A carrier domain-containing protein from Drancourtella sp. An12 poses a mixed chemical problem. Its site combines a short strand with helices that interleave charged and greasy side chains, so a binder must cover hydrophobic surface without stranding polar groups.

Target sequence: MVFMTVQEAKEDIIQSIIKITETEAEVTENTEVVHGLGLASMEVFMLLGELEDIYGIDLSPKMVEHVKTVGELCNIIIDRLRG

Starting nanobody (VHH): QVQLVESGGGLVQAGGSLRLSCAASGRSSGGVFMGWFRQAQGKEREFVATISWFTDITYYTNSVKGRFTISRDDATNTVYLQMNSLKPEDTAIYYCAALRMVLDSSGRIKLTPPYWGQGTQVTVSS

All structures and binding effects here are model predictions, and experiments might disagree. Numbering runs sequentially along each chain, not by an antibody scheme. Residues are the binder's unless marked as the target's.

## Mutant 1

Problem: What do M34T in CDR1 and I109V and K110V in CDR3 do?

Solution: They give a better predicted binder, and all are kept. V109 retains backbone pairing with target M4 and adds packing on target A9. V110 stays on target F3 but leaves M1, while position 34 makes no stable contact. Valine's preference for strands may help.

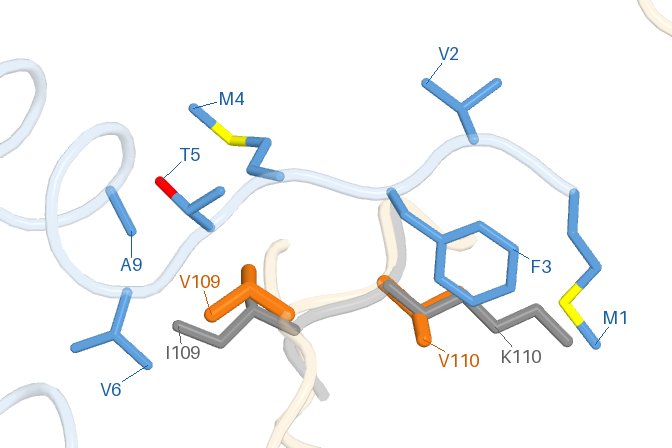
I109V and K110V beside target M1 to V6 and A9, with old side chains gray, new ones orange and the target blue. The close-ups each come from a single predicted structure, whose polar contacts are dashed; a bond that most other predictions lack is treated as absent in the text.

## Mutant 2

Problem: How do S28R (CDR1), R100N and L111G (CDR3) fare?

Solution: This is a much poorer predicted binder. L111 packed on target V2 and M4 and paired with V2's backbone; glycine pairs with target M1 instead, and the pose shifts. Positions 28 and 100 had only faint contacts, so losing the leucine anchor is the likeliest cause.

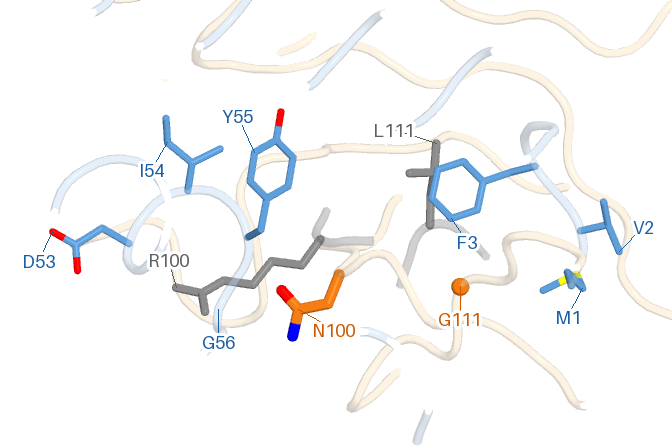
L111G and R100N with target M1 to F3 and D53 to G56.

## Mutant 3

Problem: What follows from S52R and Y59D (CDR2) with L103F (CDR3)?

Solution: The set is predicted to be very harmful, and no reliable pose emerges. Previously S52 hydrogen-bonded to target D12, Y59 to target E8, and L103 lay against target L81 and R82. Crowding, or aspartate repelling E8, could be responsible.

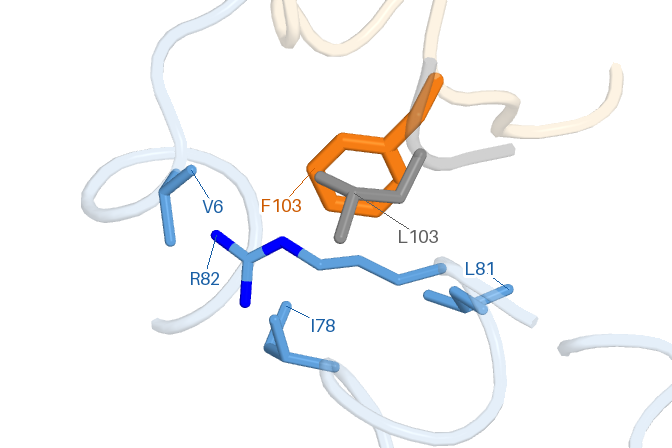
L103F with target V6, I78, L81 and R82.

## Mutant 4

Problem: What about V32P (CDR1), G107D and R108E (CDR3)?

Solution: These edits are predicted to be helpful and are carried forward. P32 extends packing from target Y55 to I54, D107 forms a salt bridge with target R82, and E108 still rests on target F3. R100 regains a hydrogen bond to target D53's backbone, lost in mutant 1. Loop stiffening and charge pairing may both contribute.

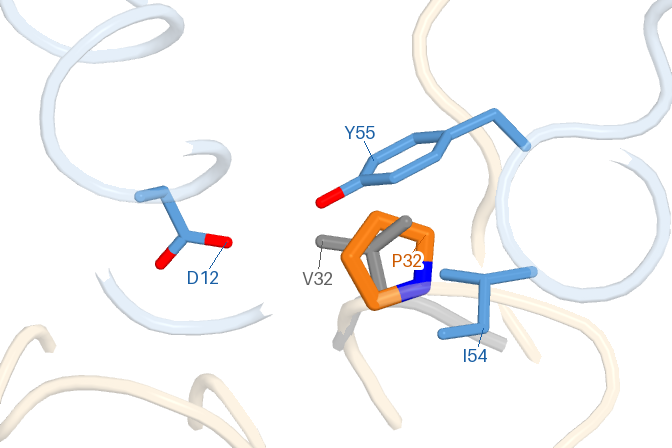
V32P with target D12, I54 and Y55.

## Mutant 5

Problem: How do S28T and G31L (CDR1) combine with F54V (CDR2)?

Solution: They are predicted to be harmless but no improvement, and are not kept. F54 covered target Q15, S16, K19 and I54; valine holds only S16 and I54. P32 loses its packing, but new hydrogen bonds from S29 and G30 to target D53 may compensate.

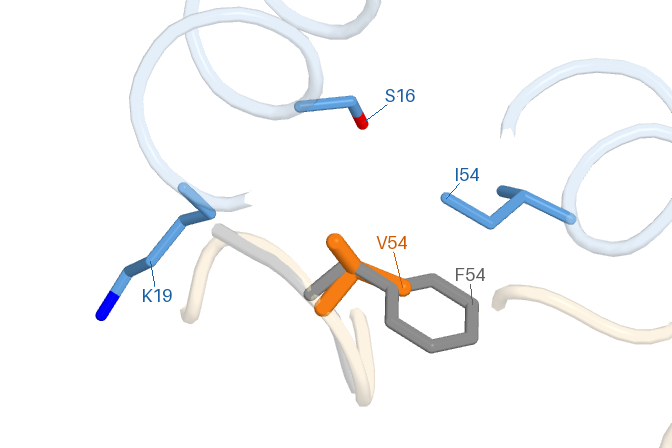
F54V with target S16, K19 and I54.

## Mutant 6

Problem: What happens with W53T and F54V (CDR2) plus S106E (CDR3)?

Solution: A far poorer predicted binder results. T53 preserves the backbone hydrogen bond to target K19, and position 106 stays unengaged. However, V54 gives up packing on target K19 and I54, and T55 releases target D12, suggesting a loosened CDR2.

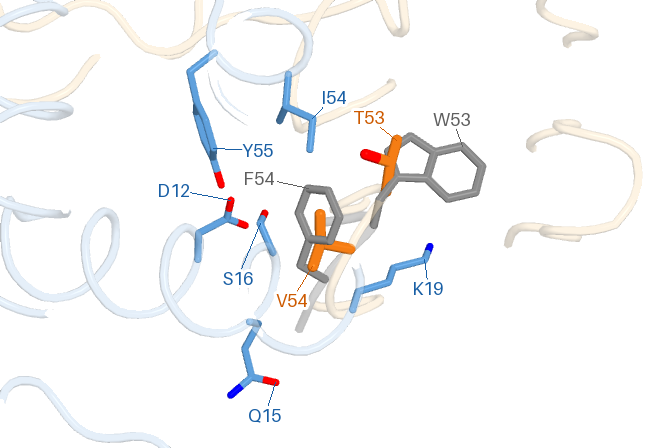
F54V and W53T with target D12, Q15, S16, K19, I54 and Y55.

## Mutant 7

Problem: How does S28T, F54V and V102I (CDR3) compare?

Solution: The trio is predicted to be very harmful. Positions 28 and 102 only graze the target, before and after. V54 again misses target K19 and I54, while T55 and R100 lose hydrogen bonds to target D12 and D53.

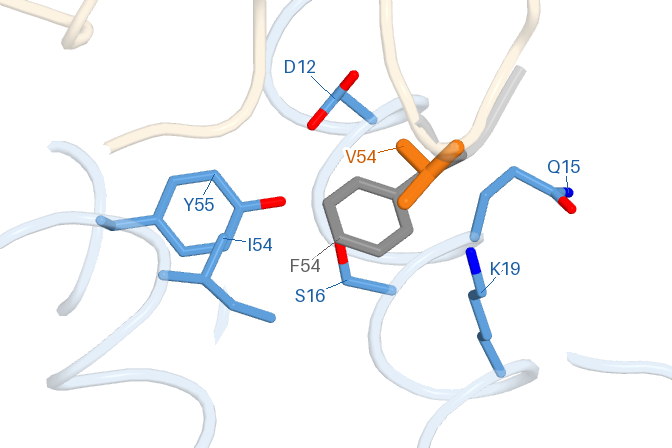
F54V with target D12, Q15, S16, K19, I54 and Y55.

## Mutant 8

Problem: What do S52A (CDR2), V110M and T112H (CDR3) bring?

Solution: The mutant is a poorer predicted binder. Alanine lacks the hydroxyl that bonded to target D12, and T55's bond there also goes, plausibly leaving that acid undersatisfied. M110 covers target M1 and F3 as valine did, and H112 loses a glancing contact with M1.

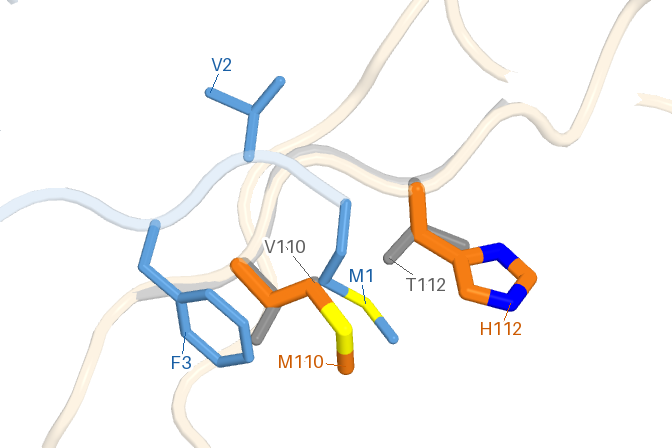
V110M and T112H with target M1, V2 and F3.

## Mutant 9

Problem: What if G31L accompanies F54V and V102I?

Solution: Predicted binding is about unchanged, so the best design so far stays. As in mutant 5, V54 holds target S16 and I54, and G30 bonds to target D53's backbone. The only difference from mutant 7 is G31L replacing S28T. Since L31 merely brushes target I54, it may compensate by reshaping CDR1.

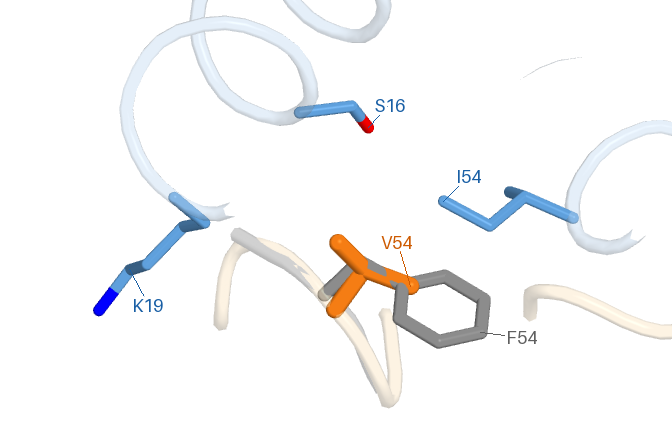
F54V with target S16, K19 and I54.

## Mutant 10

Problem: How do S28T, F54V and D56G (CDR2) perform?

Solution: They make a much poorer predicted binder. V54 reaches target D12 but leaves target I54, framework D74 loses its salt bridge to target K19, and T55's hydrogen bond disappears. Positions 28 and 56 hardly engage the target, so any effect of theirs is probably indirect.

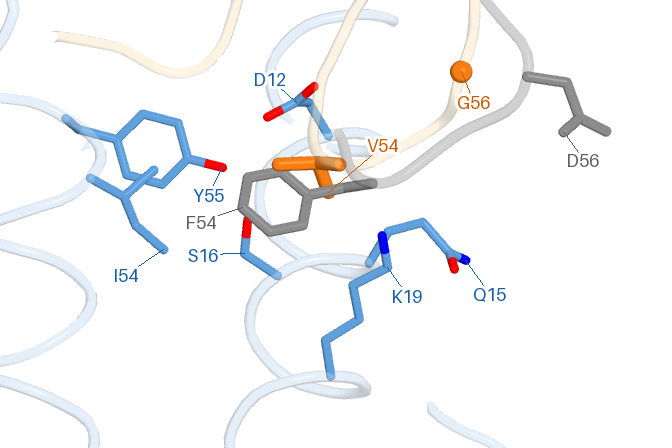
F54V and D56G with target D12, Q15, S16, K19, I54 and Y55.

## Mutant 11

Problem: What do D107H, V109N and T112Q do to CDR3?

Solution: Together they are predicted to be very harmful. The salt bridge to target R82 becomes a hydrogen bond, N109 loses backbone pairing and packing around target M4, V6 and A9, and the pose moves. A polar amide probably suits that greasy patch badly.

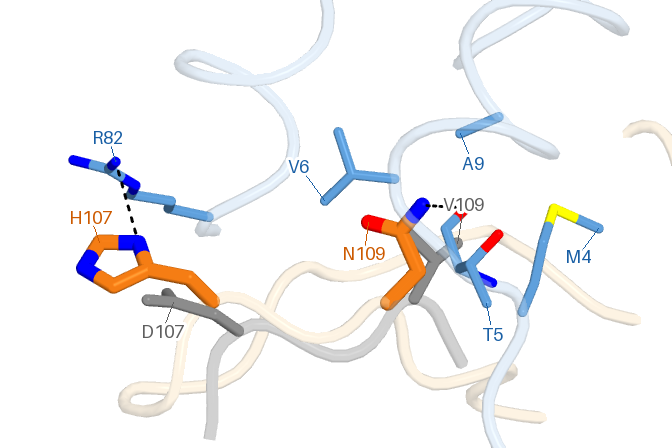
V109N and D107H with target M4, T5, V6, A9 and R82.

## Mutant 12

Problem: How does CDR2 respond to S52N, F54V and D56G?

Solution: The result is a far poorer predicted binder. N52 still hydrogen-bonds to target D12, but T55 leaves it, V54 drops target Q15, and Y59 comes off target V2. Keeping the bond at 52 seems insufficient when its neighbors slip.

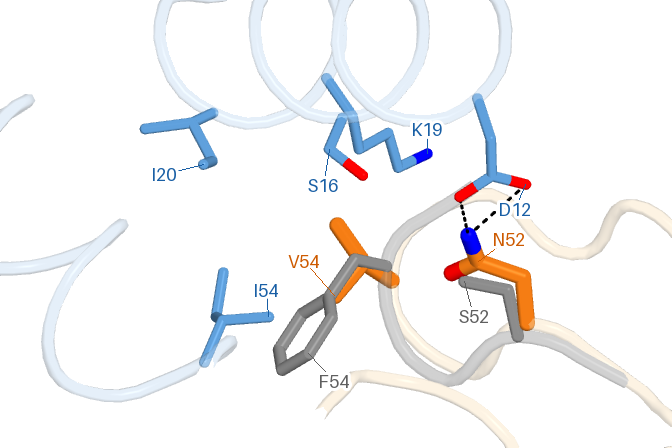
F54V and S52N with target D12, S16, K19, I20 and I54.

## Mutant 13

Problem: What comes of S52T (CDR2), V109P and V110I (CDR3)?

Solution: The combination is predicted to be very harmful, with no trustworthy pose. Proline lacks a backbone NH, so it may break V109's strand pairing with target M4, though the other edits cannot be excluded.

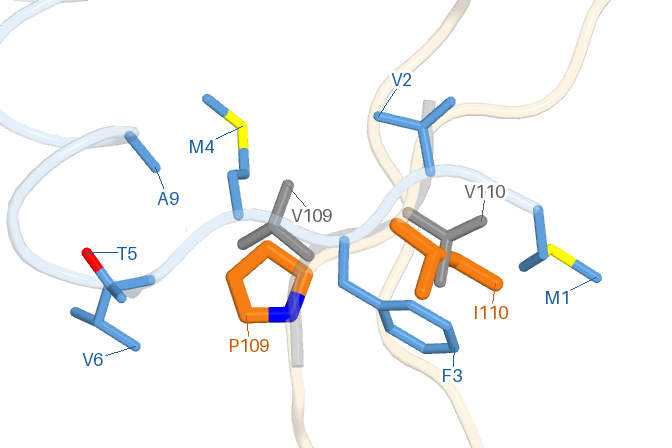
V109P and V110I with target M1 to V6 and A9.

## Mutant 14

Problem: How do R27Y, S52K and L103Y, one in each CDR, fare?

Solution: This too is a much poorer predicted binder, and it cannot be placed confidently. Tyrosine cannot reproduce R27's salt bridge to target D53. As in mutant 3, larger residues at 52 and 103 may crowd target D12 and L81.

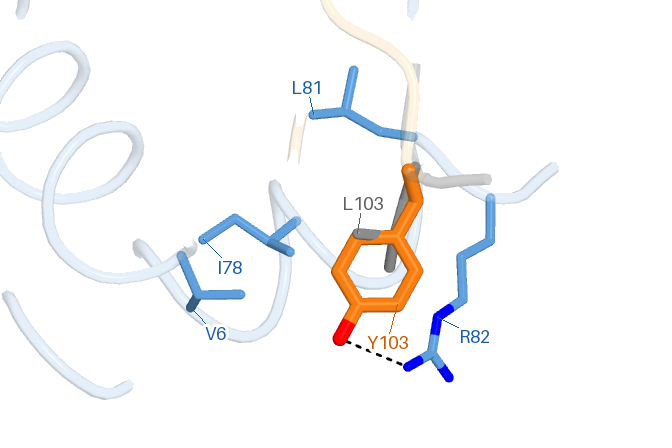
L103Y with target V6, I78, L81 and R82.

## Mutant 15

Problem: What about P32F (CDR1), M101L and E108G (CDR3)?

Solution: They are predicted to be very harmful. L101 keeps target M4, Y55 and L81 but misses A9 and D12, which the longer, unbranched methionine reached. F32 trades target Y55 for D53, and G108 lets go of target F3.

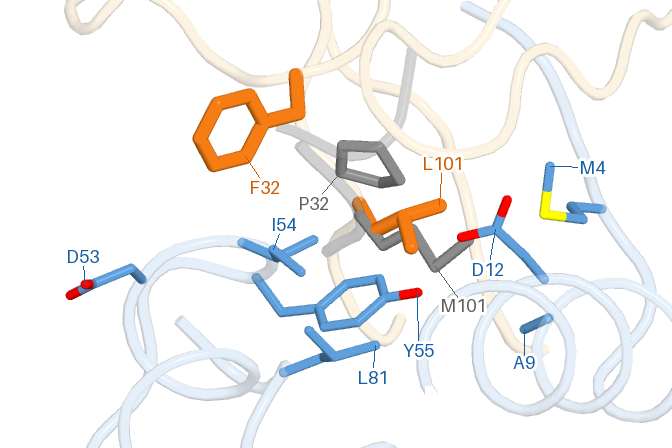
M101L and P32F with target M4, A9, D12, D53 to Y55 and L81.

## Mutant 16

Problem: What do the consecutive CDR3 edits R100I, M101R and V102W produce?

Solution: They yield a far poorer predicted binder, in an altered pose. I100 loses the bond to target D53's backbone, and W102 finds no lasting partner. R101 abandons methionine's largely hydrophobic pocket and only skims target G56, perhaps because burying a charge is costly.

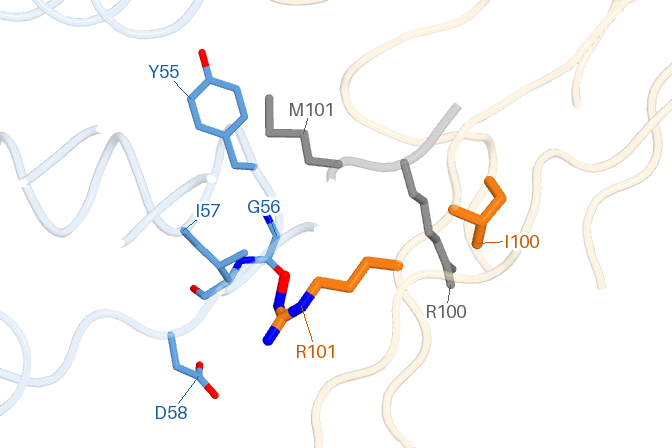
M101R and R100I with target Y55 to D58.

## Mutant 17

Problem: How do F54W and Y59K (CDR2) work with D107S (CDR3)?

Solution: The set is predicted to be very harmful. K59 gains a salt bridge to target E8, and W54 hydrogen-bonds to target S16 but leaves target I54. The bridges from 107 to target R82 and from D74 to target K19 vanish, and the losses apparently outweigh the gains.

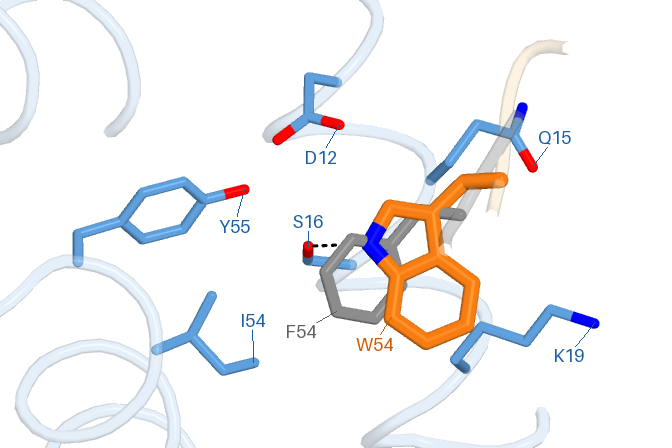
F54W with target D12, Q15, S16, K19, I54 and Y55.

## What this target wants

The best design overall is mutant 4, a better predicted binder than the start, carrying V32P, M34T, G107D, R108E, I109V and K110V.

Final sequence: QVQLVESGGGLVQAGGSLRLSCAASGRSSGGPFTGWFRQAQGKEREFVATISWFTDITYYTNSVKGRFTISRDDATNTVYLQMNSLKPEDTAIYYCAALRMVLDSSDEVVLTPPYWGQGTQVTVSS

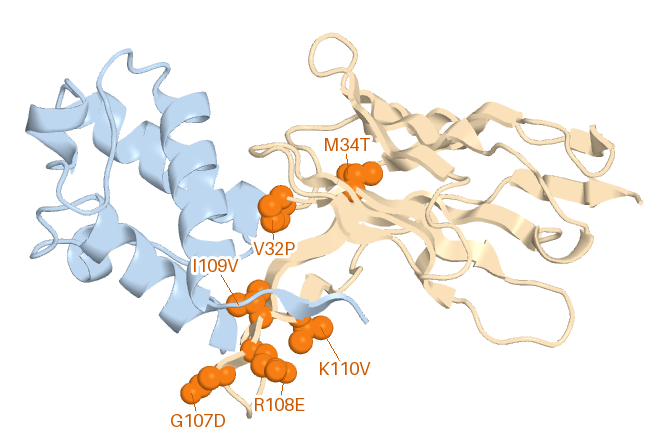
The final complex, target pale blue and binder pale orange, with changed side chains as orange spheres.

Because edits came in groups, individual preferences are inferred. The predictions favor a hydrophobic CDR3 strand, with V109 and L111 pairing with target M4 and V2. They favor flexible methionine at 101 among target M4, A9, Y55 and L81, leucine at 103 against target L81, and compact proline at 32 on target I54 and Y55.

In CDR2, they favor small hydroxyl residues, S52 and T55, at target D12, and phenylalanine at 54; valine there breaks even only alongside G31L. Around this core, R27, D74 and D107 complement target D53, K19 and R82.

The predictions argue against proline or a polar residue at 109, glycine at 111, charge at 101, and bulk at 52 or 103.